Engineer: Which surface of the target, an addiction module antitoxin, does this 93-residue minibinder cover?

Target sequence: MYRLRFEKRVFKDLDKIPNNDALRIDNNIRMLKENPHPPGSKKLTGEHSLYRIRQGNYRIIYTVSHATREVRILAVRHRKEAYR

Starting binder: MSEEERERAGKSYAELVADLRRKLAEFRRLVEEARRRGVDPEVLRELEDDAVRAAVLVDLLASASDSPVGREYVGRLDRRFHRLFRKARRALQ

Folding the sequences together gives this model.
């Protein structure tokens, strides 16, 4: 089982997300502890073990360290945010 | 430093999360009491939404490992519970 850590912004991100989406995002984040590569997870460019999973209109951006068995949640972003 | 901040500094992360869970349970009891009393439906909906949000945040903190970031947010959520208790008690008056 992986240890879960959060970047500071994640809590602020979640405060702006509707309750129904926040509940589903919470569930998805908790499942990463058991499997950091669930179905639908995609590796992002950058080779830094950077991944995203989709929940509705939102993306959960995270990193994985297998060596230390850590999942770190970086952000929860709306899919239409300009991030390139 | 407030007395509450000093007290939190001396607690384990598990104790901090347990404290938040107790506050969530108490808030839920107040929301249920508001439901039983037939408080204004719009106010009741707001309280119920507040409870769902607080539960999500407590659950995420409970799922996380101890960290300075997590502990900072424990404090923020604790202050939010103070506001939520006041809101619920006003609705019950």
């Amino acid at each position: 089982m992986y240890r879960l850590r959060f970047e500071k912004r994640v809590f602020k991100d979640l405060d702006k997300i509707p309750n129904n989406d926040a509940l589903r995002i919470d569930n998805n984040i908790r499942m990463l502890k058991e499997n950091p590569h669930p179905p639908g997870s995609k590796k992002l460019t950058g080779e830094h073990s950077l991944y995203r999973i989709r929940q509705g209109n939102y993306r959960i951006i995270y990193t994985v360290s297998h060596a230390t068995r850590e999942v770190r949640i970086l952000a929860v972003r709306h899919r239409k945010e300009a991030y390139r | 430093m407030s007395e509450e901040e000093r007290e939190r500094a001396g607690k384990s992360y598990a104790e901090l999360v347990a404290d938040l869970r107790r506050k969530l349970a108490e808030f839920r009891r107040l929301v249920e009491e508001a439901r039983r009393r037939g408080v204004d439906p719009e106010v009741l909906r707001e309280l119920e939404d507040d409870a769902v949000r607080a539960a999500v945040l407590v659950d995420l903190l409970a799922s996380a490992s101890d960290s300075p970031v997590g502990r900072e947010y424990v404090g923020r959520l604790d202050r939010r519970f103070h506001r939520l208790f006041r809101k619920a008690r006003r609705a019950l008056q």

Analyst: It covers a helical face and the neighbouring strand, where the target's hydrophobic Phe6, Phe11, Leu14 and Leu23 lie among charged residues. The binder meets them with helix 3, helix 4 and the connecting loop. All structures and binding effects here are computed, and none is measured. Each mutant is built on and compared with the reference, the best design so far.

Engineer: What does Asp49→Glu + Arg53→His do in helix 3?

Analyst: Predicted binding is greatly reduced. Glu49 keeps the backbone hydrogen bond to target Asn19. Arg53 hydrogen-bonds to Asn19 and the backbone of target Leu14 and Ile17, whereas histidine bonds to target Asp15 and Asn19. The shorter side chain's failure to reach that backbone may explain the drop.

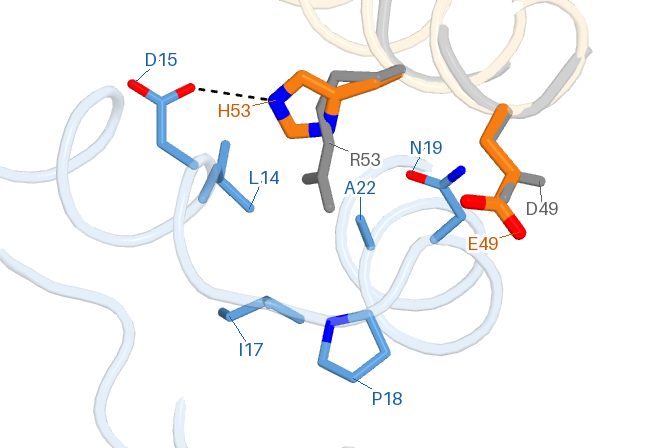
Arg53→His + Asp49→Glu near target Leu14, Asp15, Ile17 and Asn19, with old side chains gray, new ones orange and target residues blue. The close-ups each come from a single predicted structure, whose polar contacts are dashed; the text goes by what most predictions agree on, which may be fewer bonds.

Engineer: And Leu57→Pro + Ser63→Ala + His82→Arg?

Analyst: Predicted binding is about unchanged, so the starting design stays. In helix 3, Leu57 only grazes the target and proline makes no lasting contact. Ala63 keeps serine's packing against target Arg30 and backbone hydrogen bond to Lys33. Position 82, in helix 4, has no stable contact either way.

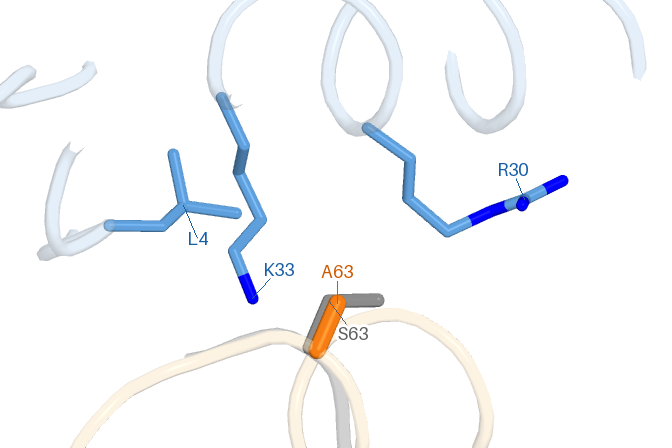
Ser63→Ala beside target Leu4, Arg30 and Lys33.

Engineer: How about Leu60→Ile + Ser63→Asp + Ser67→Leu?

Analyst: This mutant is far inferior by the score. Leu60, in helix 3, normally nestles among target Phe6, Leu14, Asp26 and Ile29, while the loop's Ser67 rests on target Arg5. Isoleucine's branching might fit poorly, but the mutant cannot be placed reliably, so its contacts offer no explanation.

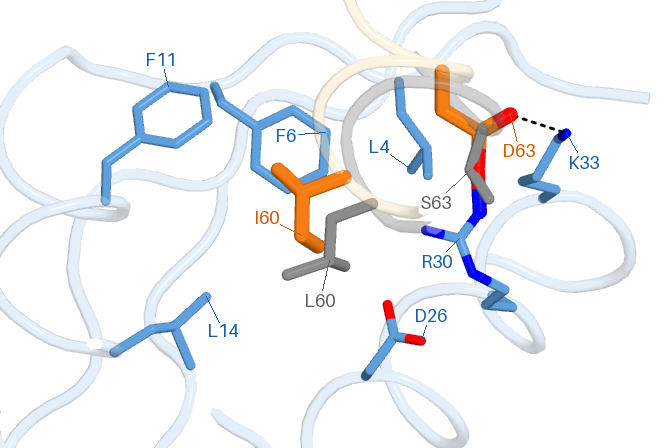
Leu60→Ile + Ser63→Asp with target Phe6, Leu14, Arg30 and Lys33.

Engineer: What comes of Val52→Thr + Asp59→Ser in helix 3?

Analyst: Predicted binding is improved, and this becomes the reference. Thr52 lies against target Asn19 and Leu23, as valine does. Asp59 forms a salt bridge with target Arg30 but sits near the target's negative Asp26; neutral serine hydrogen-bonds to both. Binder Asp66 also gains a backbone hydrogen bond to target Arg5. Relief of charge repulsion is plausible, though neither edit is tested alone.

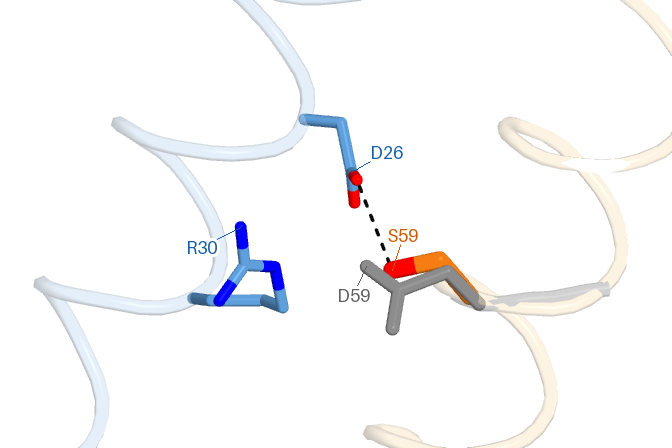
Asp59→Ser beside target Asp26 and Arg30.

Engineer: What about Ser67→Trp + Glu72→Gln?

Analyst: Predicted affinity is lower. Tryptophan loses serine's contact with target Arg5, and glutamine, in helix 4, loses the salt bridge to target Lys8. Binder Ser63 also lets go of target Arg30 and Lys33. Lost charge pairing, a displaced loop, or both could be responsible.

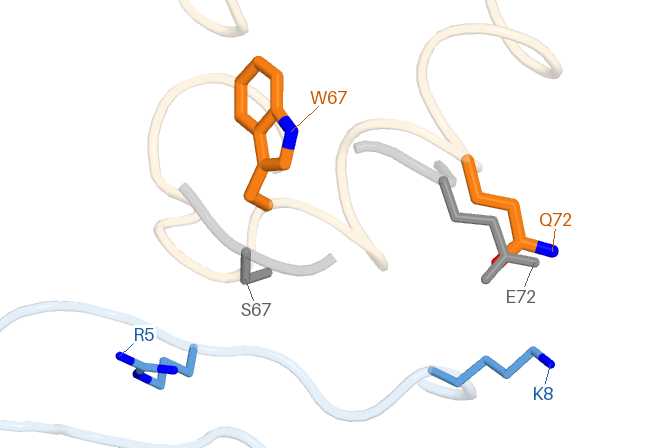
Ser67→Trp + Glu72→Gln with target Arg5 and Lys8.

Engineer: And Asp49→Glu + Leu60→Pro?

Analyst: It is inferior by the score. Glu49 again retains its bond to target Asn19. Pro60 touches target Phe6 and Phe11 but gives up leucine's reach to Asp26 and Ile29. Proline also tends to strain helices, making it the likelier cause.

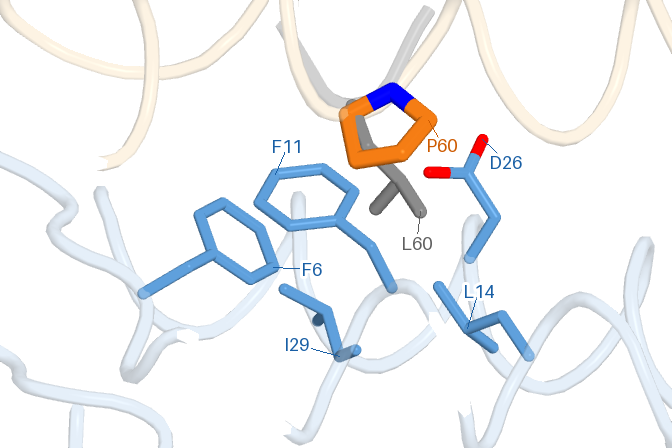
Leu60→Pro among target Phe6, Phe11, Asp26 and Ile29.

Engineer: How does Arg53→Pro + Val56→Leu + Val69→Ile fare?

Analyst: Predicted binding is sharply reduced, and no dependable bound arrangement emerges. In the reference, Val56 in helix 3 meets target Ala22 and Leu23, and Val69 in helix 4 meets target Lys8. Proline cannot supply Arg53's hydrogen bonds and may bend the helix, but the effects cannot be separated.

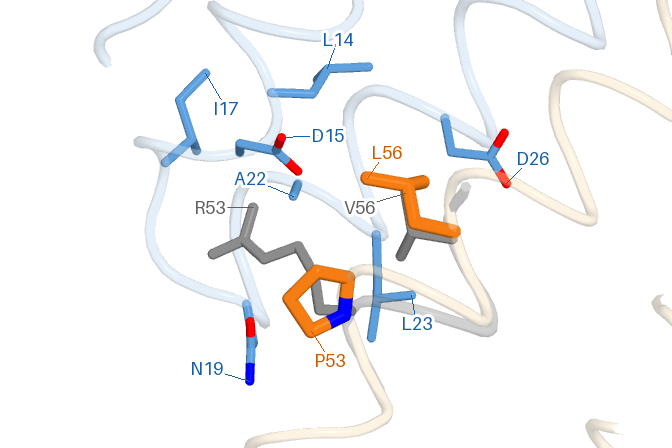
Arg53→Pro + Val56→Leu near target Leu14, Ile17, Ala22 and Leu23.

Engineer: What of the binder edits Tyr13→Phe + Ser63→Ala + Arg79→Glu?

Analyst: Predicted affinity is much the same, and the reference stays. Binder positions 13, in helix 2, and 79, in helix 4, have no persistent target contact before or after. Ala63 again preserves the contacts with target Arg30 and Lys33, suggesting that serine's hydroxyl is dispensable.

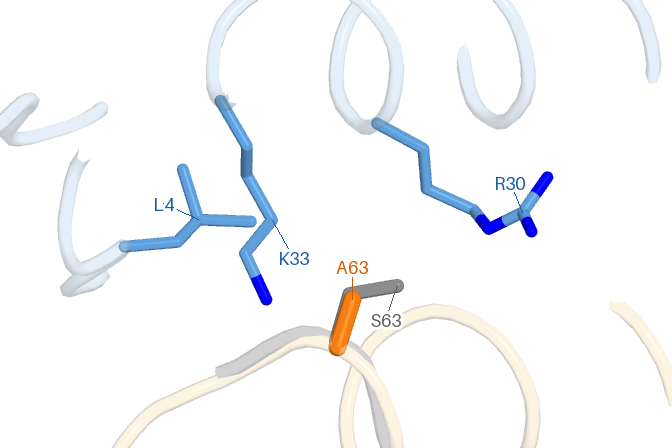
Ser63→Ala with target Leu4, Arg30 and Lys33.

Engineer: And Ser59→Asp + Tyr73→Glu?

Analyst: Predicted binding is essentially unchanged, so neither edit is kept. Asp59 recovers its salt bridge with target Arg30 and its closeness to negative Asp26. Glu73, in helix 4, leans on target Phe11 as tyrosine does. This weakens the repulsion argument: either serine matters little, or Glu73 offsets its loss.

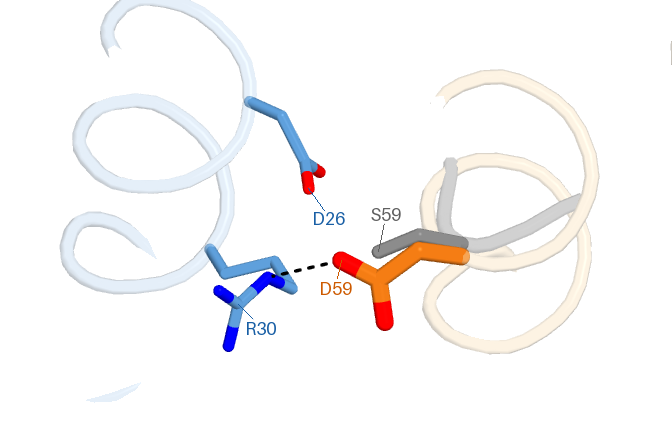
Ser59→Asp next to target Asp26 and Arg30.

Engineer: What happens with Leu60→Trp + Ser63→Asp + Ser67→Tyr?

Analyst: Predicted affinity is much lower. Trp60 reaches further, to target Val10, Phe11 and Leu14, Asp63 pairs with target Lys33, and Tyr67 touches target Arg5 and Phe6. Yet binder Val56 leaves target Ala22 and Leu23, and Ser59 loses its bond to target Asp26. The added bulk may push helix 3 out of place despite the new contacts.

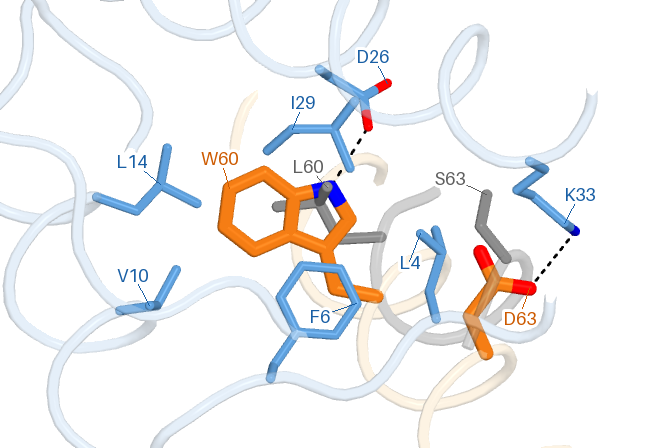
Leu60→Trp + Ser63→Asp among target Phe6, Val10, Leu14, Asp26 and Lys33.

Engineer: And with Leu60→Asn + Ser63→Phe + Tyr73→Ile?

Analyst: By the score it is far inferior, and its placement is too uncertain for reading contacts. Polar asparagine probably suits target Phe6 and Ile29 less well than leucine, and phenylalanine could crowd target Arg30, but both ideas rest on general chemistry.

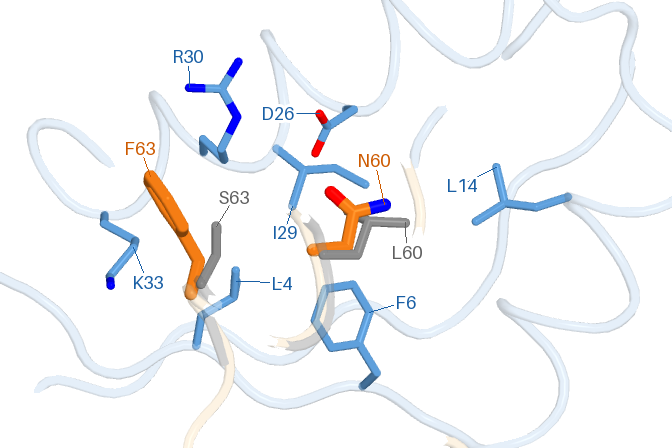
Leu60→Asn + Ser63→Phe, laid onto the reference's pose, near target Phe6, Ile29 and Arg30.

Engineer: How about Val56→Arg + Ser65→Gly?

Analyst: Predicted binding is reduced. Arg56 keeps valine's packing, forms a salt bridge with target Asp26 and bonds to the backbone of target Leu14, while binder Arg53 loses its bonds to Leu14 and Asn19. In the loop, glycine gives up Ser65's contact with target Arg3 and backbone pairing with Leu4. Competing arginines and a looser loop may both contribute.

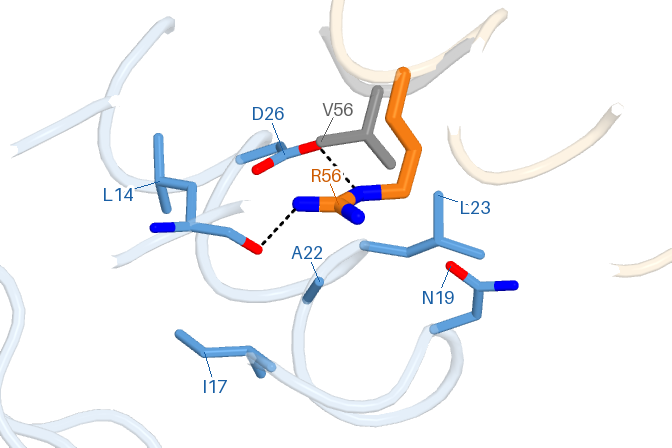
Val56→Arg beside target Leu14, Ala22, Leu23 and Asp26.

Engineer: What does Leu60→Arg + Ala64→Arg + Glu72→Asn give?

Analyst: Far lower predicted affinity, with no trustworthy model of the complex. Leu60 and the loop's Ala64 normally cover target Phe6, where large charged side chains probably fit badly. Asparagine also lacks the charge that pairs Glu72 with target Lys8.

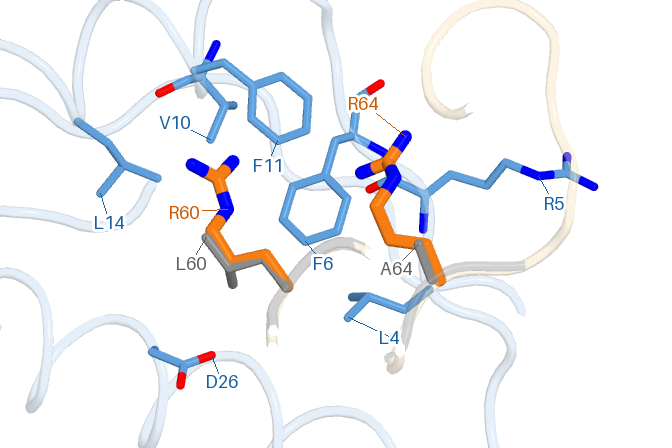
Leu60→Arg + Ala64→Arg, laid onto the reference's pose, near target Phe6, Leu14 and Asp26.

Engineer: And Val56→Phe + Ser65→Tyr + Ser67→Asp?

Analyst: Predicted binding is greatly reduced. Phe56 keeps target Ala22 but trades Leu23 for Leu14 and Asp26. Tyr65 preserves the backbone pairing with target Leu4, and Asp67 forms a salt bridge with target Arg5, although binder Asp66 loses its bond there. An oversized ring at 56 is one possible cause, and the altered loop another.

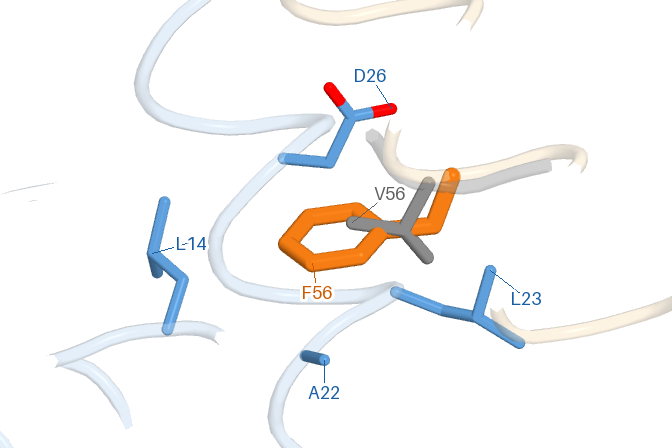
Val56→Phe with target Leu14, Ala22, Leu23 and Asp26.

Engineer: What about Val56→Phe + Ser65→Asp?

Analyst: This too is far inferior by the score. Asp65 holds on to target Leu4 and adds a salt bridge to Lys33. Phe56 shifts as before, and binder Thr52 also loses target Leu23. Phenylalanine is common to both mutants, which points to a poor fit at 56 without proving it.

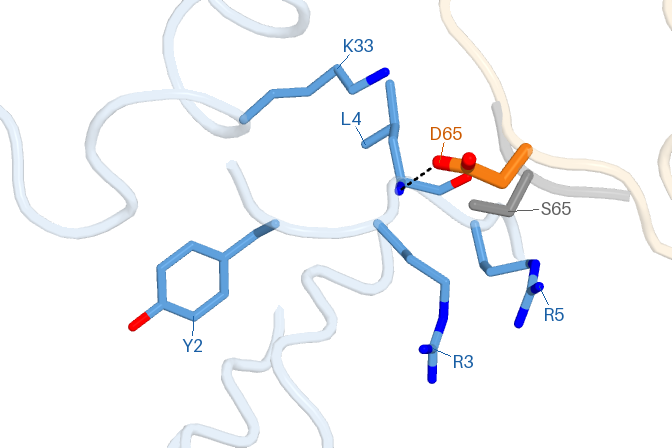
Ser65→Asp near target Arg3, Leu4 and Lys33.

Engineer: How does Val56→Ile + Tyr73→Glu + Phe85→Tyr do?

Analyst: Predicted affinity is higher, and all three edits enter the reference. Ile56 keeps target Ala22 and Leu23 and adds Asn19. Glu73 still rests on target Phe11, and position 85, in helix 4, has no stable contact either way. Isoleucine's extra carbon plausibly fills space without shifting the helix, though the other edits may contribute.

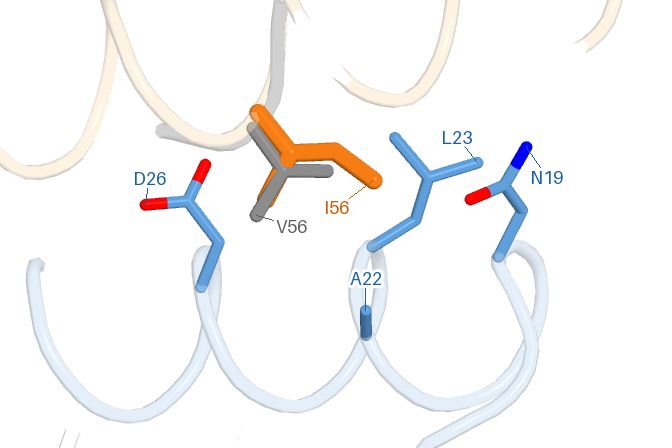
Val56→Ile beside target Asn19, Ala22 and Leu23.

Engineer: And Arg53→Lys + Asp66→Asn?

Analyst: Predicted binding is about unchanged, so the reference stands. Lysine reproduces arginine's hydrogen bonds to target Leu14, Ile17 and Asn19 and adds the backbone of Asp15, while the loop's Asn66 loses the bond to target Arg5. A long, positive side chain seems to serve at 53, although opposing effects could cancel.

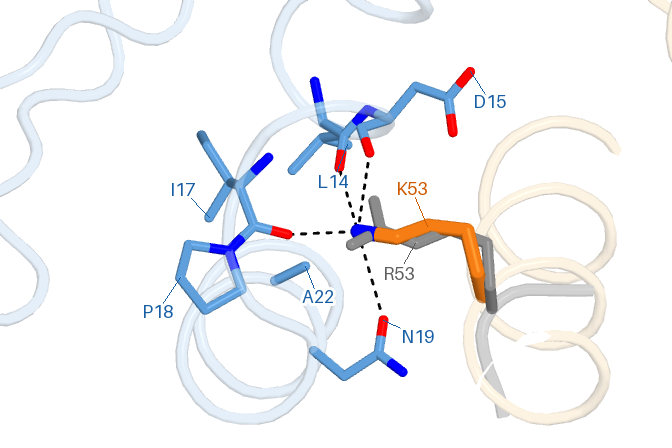
Arg53→Lys with target Leu14, Asp15, Ile17 and Asn19.

Engineer: Which design is best overall?

Analyst: The one carrying Val52→Thr + Val56→Ile + Asp59→Ser + Tyr73→Glu + Phe85→Tyr. It is far superior to the start by the score, and its interface is predicted with confidence.

Final binder: MSEEERERAGKSYAELVADLRRKLAEFRRLVEEARRRGVDPEVLRELEDDATRAAILVSLLASASDSPVGREEVGRLDRRFHRLYRKARRALQ

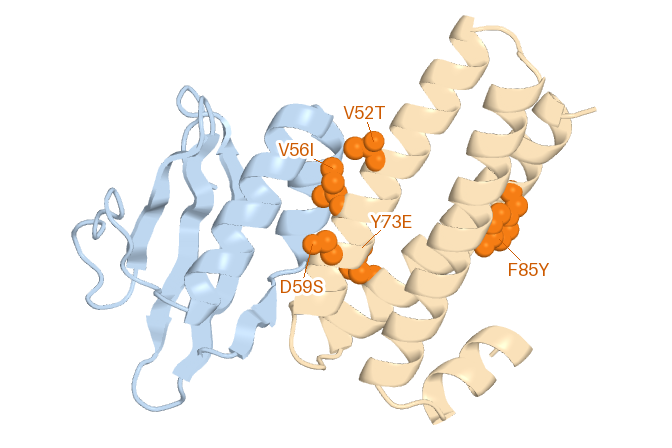
The whole final complex, with the target pale blue, the binder pale orange and side chains that differ from the start as orange spheres.

Engineer: So what does this target want from a binder?

Analyst: The predictions favor a closely fitted helix 3. That means a long, positive hydrogen-bond donor at 53 for the backbone of target Leu14 and Ile17, a modest aliphatic residue such as isoleucine at 56 for target Ala22 and Leu23, and leucine at 60 for target Phe6 and Ile29. Serine or aspartate appears acceptable at 59, and serine or alanine at 63. They also favor a loop whose backbone pairs with target Leu4, and an acidic residue at 72 facing target Lys8.

They disfavor histidine or proline at 53, phenylalanine or arginine at 56, and every replacement tried at 60, though these lessons all come from combined edits. Extra bulk and new salt bridges seem not to help when they displace existing packing and backbone hydrogen bonds.